Reshaping an antibody interface on MraZ

The target is MraZ, a transcriptional regulator from a Bacillota bacterium.

Target sequence: MFIGSYTHAIDDKQRLKLPSTFRQKISADTVVLAKGDGEARHITLYPWETWQEYVAPIRKKALHDYKYRQYMRVKFSSAAEVKIDSQGRVLLPKSLLDFSGINKDVEIIGVGDYVELWAPECFGKEVEEVEELSGQFLDYMARRESD

The binder is an antibody Fv, and it starts as: VH: EVQLQESGPSLVKPSQTLSLTCSVTGDDVDDDDWSWIRKFPGNKLEYMGYISDTGSTYYHPSLKSRISITRDTSKNQHYLQLSSVTTEDTATYYCANYAGEYWGEGTLVTVSA VL: DIVLTQSPATLSVTPGDSVSLSCRASQSVSAYLHWYQQKSHESPRLLIKYTLLRQSGIPSRFSGSGSGTDFTLSINSVETEDFGMYFCQQSQQEPYTFGGGTKLEIK

Backbone model:
Amino acid sequence: MFIGSYTHAIDDKQRLKLPSTFRQKISADTVVLAKGDGEARHITLYPWETWQEYVAPIRKKALHDYKYRQYMRVKFSSAAEVKIDSQGRVLLPKSLLDFSGINKDVEIIGVGDYVELWAPECFGKEVEEVEELSGQFLDYMARRESD
Amino acid sequence: EVQLQESGPSLVKPSQTLSLTCSVTGDDVDDDDWSWIRKFPGNKLEYMGYISDTGSTYYHPSLKSRISITRDTSKNQHYLQLSSVTTEDTATYYCANYAGEYWGEGTLVTVSA
Amino acid sequence: DIVLTQSPATLSVTPGDSVSLSCRASQSVSAYLHWYQQKSHESPRLLIKYTLLRQSGIPSRFSGSGSGTDFTLSINSVETEDFGMYFCQQSQQEPYTFGGGTKLEIK
Repeated sequence: MFIGSYTHAIDDKQRLKLPSTFRQKISADTVVLAKGDGEARHITLYPWETWQEYVAPIRKKALHDYKYRQYMRVKFSSAAEVKIDSQGRVLLPKSLLDFSGINKDVEIIGVGDYVELWAPECFGKEVEEVEELSGQFLDYMARRESD
Repeated sequence: EVQLQESGPSLVKPSQTLSLTCSVTGDDVDDDDWSWIRKFPGNKLEYMGYISDTGSTYYHPSLKSRISITRDTSKNQHYLQLSSVTTEDTATYYCANYAGEYWGEGTLVTVSA
Repeated sequence: DIVLTQSPATLSVTPGDSVSLSCRASQSVSAYLHWYQQKSHESPRLLIKYTLLRQSGIPSRFSGSGSGTDFTLSINSVETEDFGMYFCQQSQQEPYTFGGGTKLEIK
């Protein structure tokens, strides 16, 4: 669904223009911004429906597993529901900007069902690491593990 | 694929206004921010300014009184106007997107009497 | 204004040599430093943006490093198509500025 990468700057009101090719693939006027999972710090932008699919299994397990409730507490308290304005912009909350290290330019990355927002220098390091490991990654994918 | 092409006069007289057009194909003009850069004799590059997707402009301070960057989304074009030119404005002029991923071929503009 | 100083001004090498081109900023540009190649009678071509990000279609022999005020473009095993001008450009602070360039030429 979302493919490719773009570079846009946030404006003086901390708003980011979504690429029109990505905006056209979002049916609702609301998206969810959340901290990305994993070691690298980025923001994940979910279409509203994608966010609900993402959280549904977590909410179900949280009924019976306290560690899932702890995860929800942290993840949801830092997430933001934001509207896309008439010019295709979204407000990036300061807490998410601080978490991700974004201060001006943003690498906007399509990752299938959702979008990732990166500080360019952080994304550069991620790409450099993946390229150095590309042979190992292809071998890993080609292996037929029991999982 | 994205392509940019500059067009306009190659010779302009001092005190006149230099007007250049950048035509964009393979992308929409309102999906990016668009820059003008010039290269002087002697290989010195100058970032002249850009126009954002909302129509906001940035201009190099030394050009601010003489420069105008505009766009027309219906024609998928953006424009450079530089007034009161002198021989010091002789350069190759390029249009590019903000991130510098796409450049026009450049057009040499000579300012002479 | 942030001044970008490139050195050396000219670098004469034989194809197959590995080289490093330097760009020094008069004040920090964080990682907002970009590298361009320009061959004779051609437009500038973006090689690397934000210090590390190699653009699509750029050979892996090109790499960037550095941060703050000191940046390097490395070319491992120079090929004949690599000769030309190389410019750095900063976008940390307006006005955006270019370095004076390094000419990479065949010895």

The site spans strands, loops and helices and is rich in charged side chains. Binder residues carry H: or L: for the heavy or light chain, target residues have no prefix, and numbering is sequential along each chain. Every structure described here, and every gain, loss or tie, is computed rather than measured.

At the start, the light chain makes most of the contacts. L:Tyr50 lies against Thr7, Asp105 and Pro120 and hydrogen-bonds to Asp105, while L:Tyr32 covers the stretch from Asn103 to Asp105. L:Leu52 and L:Leu53 rest on the helix around Gly124, and L:Lys49 and L:Arg54 form salt bridges with Glu107 and Glu131, respectively. Heavy-chain aspartates reach Lys17 and Ser20. Each candidate is compared with its parent, the best design up to that point.

Once H:Tyr98→Ile + L:Tyr50→His + L:Arg54→Lys + L:Tyr96→Trp is introduced, the Fv becomes a weaker predicted binder. The candidate cannot be placed reliably, so only the old contacts are known. The swaps disturb the ring bonded to Asp105, the arginine paired with Glu131 and the L:Tyr96 hydrogen bond to Lys104, and any of these could matter.

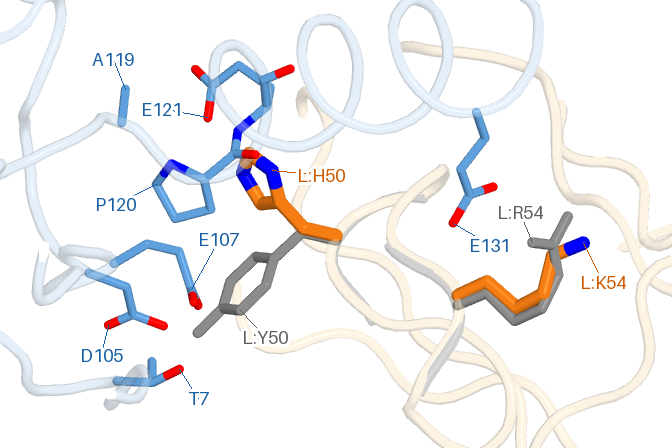
L:Tyr50→His + L:Arg54→Lys laid onto the parent's pose near Thr7, Asp105, Pro120 and Glu131, with old side chains gray, new ones orange and target residues blue. Only one of the repeated predictions is pictured each time, with dashes for its possible hydrogen bonds; the description keeps to bonds found in a majority of the models.

H:Ser52→Thr + L:Gln92→Asn, compared with the parent, produces looser computed binding. H:Ser52 has no lasting contact with the target, and L:Gln92 only grazes Lys104. Both swaps are conservative, and with no dependable model of the new complex, the contacts do not explain the loss.

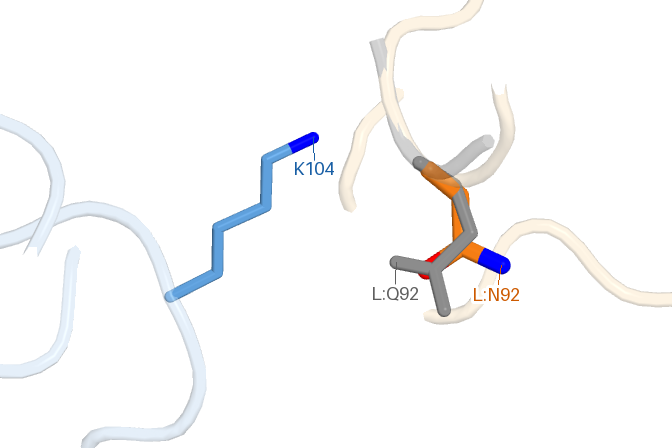
The L:Gln92→Asn swap beside Lys104.

Following L:Gln92→Asn alone, the complex shows essentially unchanged predicted binding, and the parent stays. The shorter amide brushes Lys104 much as the longer one does. This suggests that the preceding loss comes from H:Ser52→Thr, by itself or in combination.

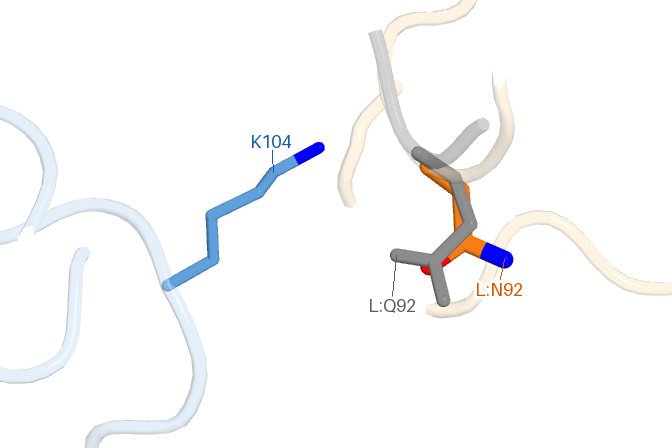
L:Gln92→Asn, shown with Lys104 of the target.

With L:Tyr50→Lys + L:Leu53→His + L:Gln92→Tyr + L:Tyr96→Trp, the Fv is predicted to bind more weakly, and its position becomes uncertain. In the parent, L:Leu53 fits against Glu107, Phe123, Gly124 and Val127. Replacing both it and L:Tyr50 with more polar side chains plausibly spoils the packing, despite the acids near the new lysine, but the four swaps cannot be separated.

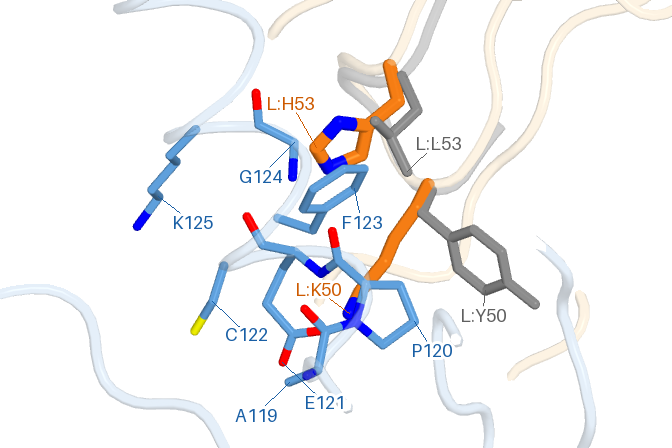
L:Tyr50→Lys + L:Leu53→His laid onto the parent's pose, beside target residues Ala119 to Lys125.

H:Thr54→Asp + H:Ala99→His + L:Ser30→Lys + L:Gln92→Asn gives looser modelled binding than the parent. The old residues contribute little directly: H:Thr54 skims Gln87 and Arg89, H:Ala99 just reaches Thr7, and L:Ser30 has no regular partner. No trustworthy arrangement emerges for the candidate, so the cause remains open.

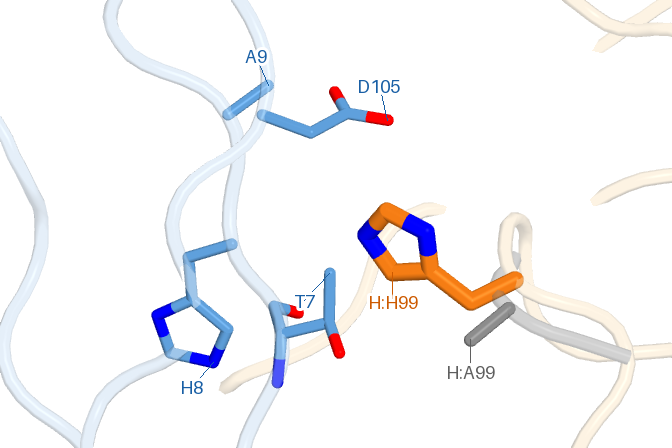
H:Ala99→His near Thr7, His8, Ala9 and Asp105.

After H:Ala99→Asp + L:Tyr50→Phe, the complex shows impaired predicted binding and no well-defined geometry. Phenylalanine lacks the hydroxyl that tyrosine offers Asp105, and an aspartate at H:99 would bring negative charge near that same acid. Either could be costly.

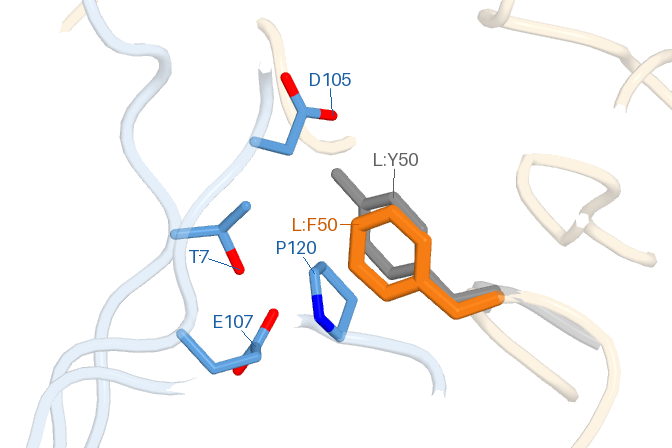
L:Tyr50→Phe laid onto the parent's pose, with Thr7, Asp105, Glu107 and Pro120.

Once H:Thr54→Asp + L:Thr51→Val is introduced, the Fv becomes a tighter predicted binder, and this candidate is the new parent. Where threonine only skims Arg89, H:Asp54 forms a salt bridge with it, although it also sits near the like charge of Asp11. Neither residue at L:51 engages the target. The salt bridge is the visible explanation, but an indirect effect of the valine on its loop cannot be excluded.

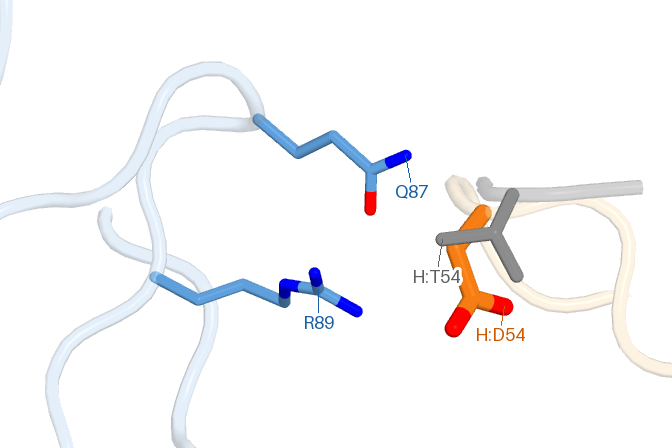
H:Thr54→Asp beside Gln87 and Arg89.

H:Asp33→Trp, set against this parent, produces tighter computed binding and is carried forward. The aspartate has no stable partner on the target, whereas the indole spreads across Ala9, Ile10, Asp11 and Lys104. It probably helps by covering surface that a short, charged side chain cannot reach.

The surrounding contacts shift too. H:Asp31 leaves Ser20 for a salt bridge with Lys17, H:Asp53 takes over Arg89 from H:Asp54, and the heavy chain's H:Tyr50 gains a hydrogen bond to Lys104. The benefit of this one swap may therefore be spread over several positions.

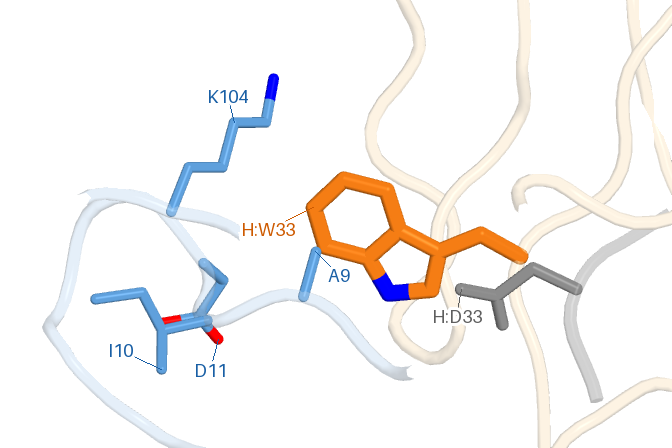
H:Asp33→Trp with Ala9, Ile10, Asp11 and Lys104.

Following L:Ser30→Thr + L:Tyr50→Phe, the complex shows poorer predicted binding. Position L:30 stays clear of the target. Phenylalanine keeps the ring contacts with Thr7, Asp105 and Pro120 but loses the hydrogen bond to Asp105. The bonds from H:Tyr98 to Asp105 and from L:Tyr32 to its backbone also disappear. The hydroxyl seems to support a small polar network, although this swap is not tested alone.

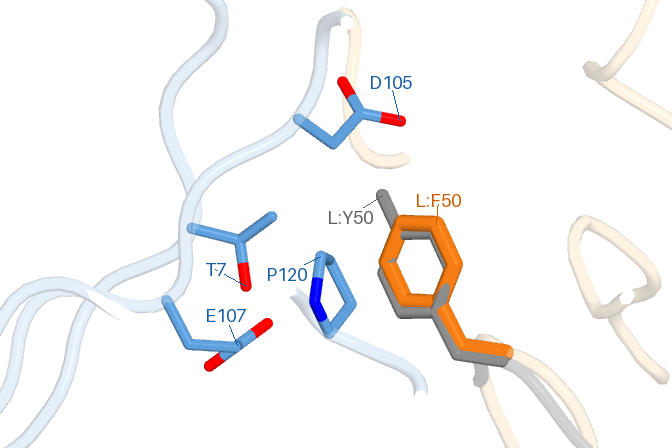
L:Tyr50→Phe among Thr7, Asp105, Glu107 and Pro120.

With L:Gln93→Glu, the Fv is predicted to bind neither more tightly nor more weakly, and the parent is retained. Neither side chain holds on to the target, so the added charge presumably has little to act on.

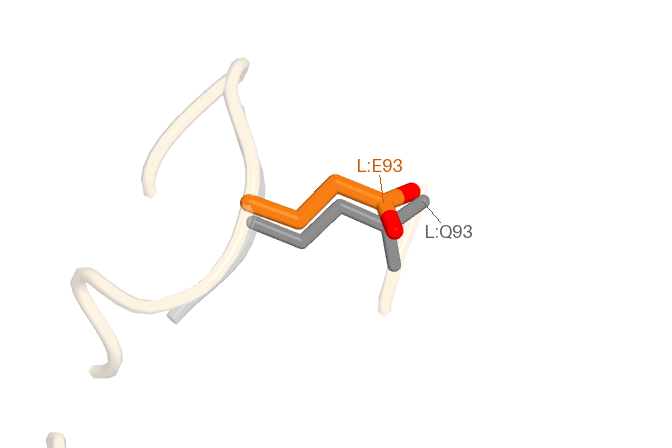
L:Gln93→Glu, with no target residue near enough to draw.

H:Ala99→His + H:Glu101→Gln produces looser modelled binding than the parent. Alanine touches only Thr7, while histidine hydrogen-bonds to the Thr7 backbone and also meets His8 and Asp105. Next door, however, H:Tyr98 gives up Ala9 and its bond to Asp105, bonding to Lys104 instead. Position H:101 remains at the fringe of Thr7. The cost may lie in the altered tyrosine contacts or in the lost charge at H:101.

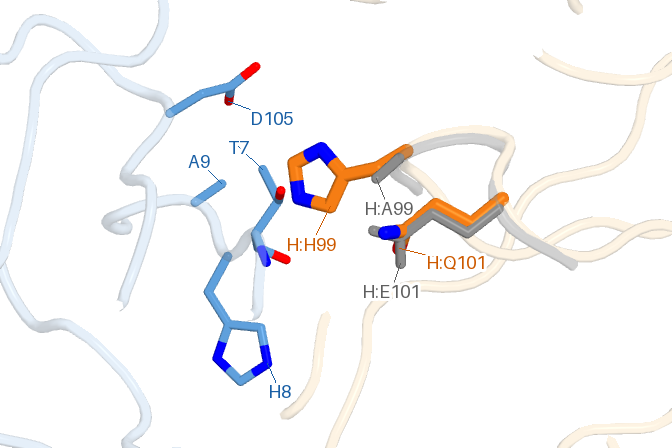
H:Ala99→His + H:Glu101→Gln near Thr7, His8, Ala9 and Asp105.

After H:Trp33→Lys + H:Asp54→Glu + H:Tyr98→Leu + L:Ser91→Lys, predicted binding is severely impaired. H:Lys33 and H:Leu98 both fall out of contact, removing the aromatic cover over Ala9. The acid at H:54, paired with Arg15 in the parent, switches to Arg89, and L:Lys91 makes a backbone hydrogen bond to Lys104. H:Tyr50, H:Asp53 and H:Ala99 also lose contacts. Removal of the two rings is the likeliest cause.

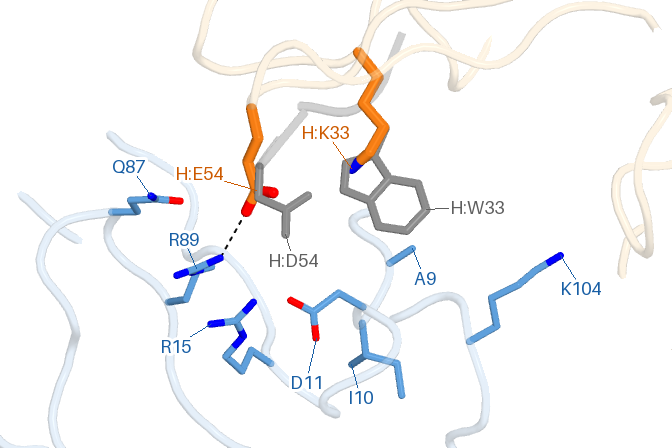
H:Asp54→Glu + H:Trp33→Lys with Ala9, Asp11, Arg15, Arg89 and Lys104.

Once H:Trp33→Phe is introduced, the Fv becomes a weaker binder in the prediction. The smaller ring keeps Ala9 but no longer reaches Ile10, Asp11 or Lys104. Lys104 also loses its hydrogen bond with H:Tyr50 and its salt bridge with L:Glu94. This single swap suggests that the position needs the breadth of an indole as well as its aromatic character.

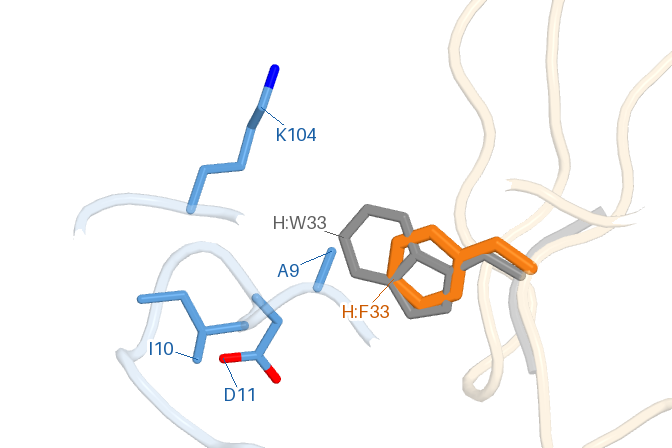
H:Trp33→Phe beside Ala9, Ile10, Asp11 and Lys104.

H:Asp30→Gly yields computed binding about equivalent to the parent's and is not kept. This residue hydrogen-bonds to Lys17 through its backbone, and glycine does the same, which probably explains why the side chain is dispensable.

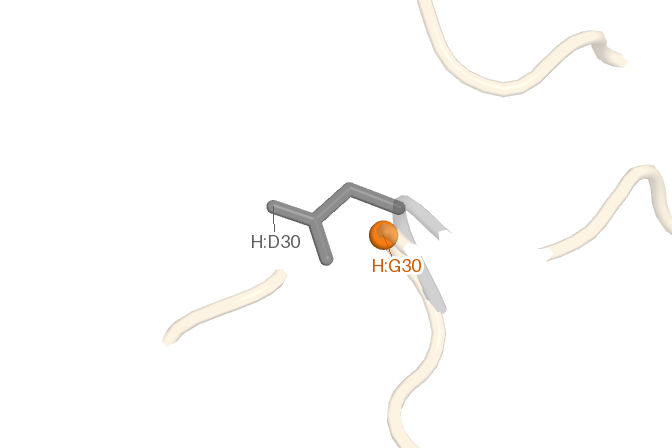
H:Asp30→Gly, with no target residue in drawing range.

Following H:Ala99→His + L:Gln92→Asn + L:Gln93→Glu + L:Glu94→Lys, the complex shows improved predicted binding, and all four swaps pass into the parent. Histidine again bonds to the Thr7 backbone and lies against Thr7, His8 and Asp105. H:Tyr98 again loses its bond to Asp105, but this time keeps Ala9.

Meanwhile, Lys104 changes partners. It loses the L:Glu94 salt bridge and its contacts with H:Trp33 and H:Tyr50, but gains a hydrogen bond from the L:Asn92 backbone and the company of L:Tyr32, which leans on it and bonds to its backbone. L:Glu93 only grazes it, and L:Lys94 has no settled partner. The swaps at L:92 and L:93 are each neutral alone in earlier candidates, and histidine appears in two losing ones, so the gain may depend on the combination or on L:Lys94.

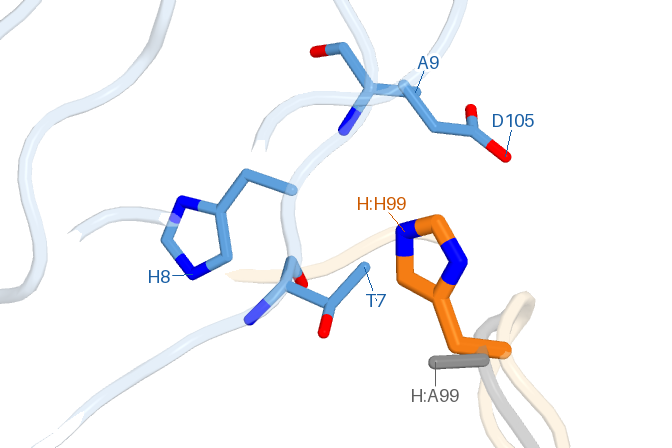
H:Ala99→His alongside Thr7, His8, Ala9 and Asp105.

With L:Glu93→Arg, the Fv is expected to bind more weakly. Both side chains make only glancing contact with Lys104, so direct contacts do not explain the change. Longer-range repulsion is plausible, since glutamine and glutamate are both tolerated here, while arginine adds positive charge near Lys104 and beside L:Lys94.

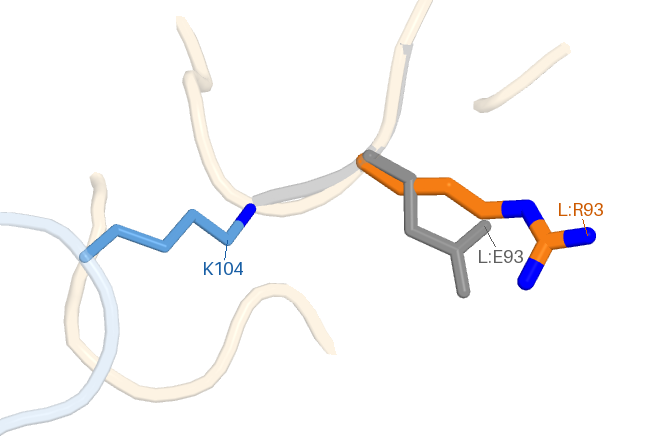
L:Glu93→Arg near Lys104.

H:His99→Tyr + H:Glu101→Thr + L:Ala31→Tyr + L:Leu53→Asn produces far looser predicted binding than the parent, with no credible placement on the target. Tyrosines may crowd the spaces where H:His99 meets Thr7 and L:Ala31 meets Glu121, and asparagine removes the nonpolar surface that L:Leu53 lays against Pro120, Phe123 and Gly124. Their separate shares are unknown.

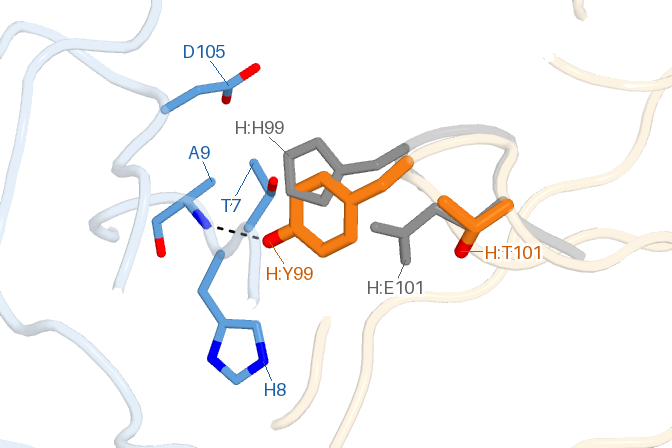
H:His99→Tyr + H:Glu101→Thr near Thr7, His8, Ala9 and Asp105.

The best design overall carries H:Asp33→Trp + H:Thr54→Asp + H:Ala99→His + L:Thr51→Val + L:Gln92→Asn + L:Gln93→Glu + L:Glu94→Lys. It is predicted to bind far better than the starting Fv, with moderate confidence in the modelled interface.

Its sequence is: VH: EVQLQESGPSLVKPSQTLSLTCSVTGDDVDDDWWSWIRKFPGNKLEYMGYISDDGSTYYHPSLKSRISITRDTSKNQHYLQLSSVTTEDTATYYCANYHGEYWGEGTLVTVSA VL: DIVLTQSPATLSVTPGDSVSLSCRASQSVSAYLHWYQQKSHESPRLLIKYVLLRQSGIPSRFSGSGSGTDFTLSINSVETEDFGMYFCQQSNEKPYTFGGGTKLEIK

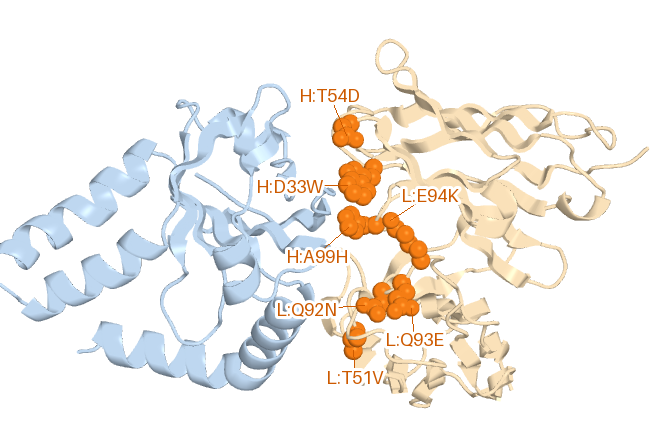
The whole final complex, with the target pale blue, the binder pale orange and side chains that differ from the start as orange spheres.

The predictions favor a broad aromatic surface over the target's Ala9 to Asp11. The clearest evidence is at H:33, where tryptophan beats both aspartate and phenylalanine in single swaps, and H:Tyr98 adds to the cover on Ala9. They also favor keeping tyrosine at L:50, with its hydroxyl on Asp105, and L:Tyr32 remains beside Lys104 and Asp105. Histidine at H:99 can engage the Thr7 backbone, though it comes with a gain only alongside the swaps at L:92 to L:94.

Around that core, the favored design matches charge locally. H:Asp31, H:Asp53 and H:Asp54 face Lys17, Arg89 and Arg15, while L:Lys49 and L:Arg54 face Glu107 and Glu131. Nonpolar L:Ala31, L:Leu52 and L:Leu53 sit on the helix, and the side chain at H:30 appears optional. The predictions argue against shrinking H:Trp33 or placing arginine at L:93 and, less directly because those swaps come in groups, against removing the L:Tyr50 hydroxyl or making L:Leu53 polar.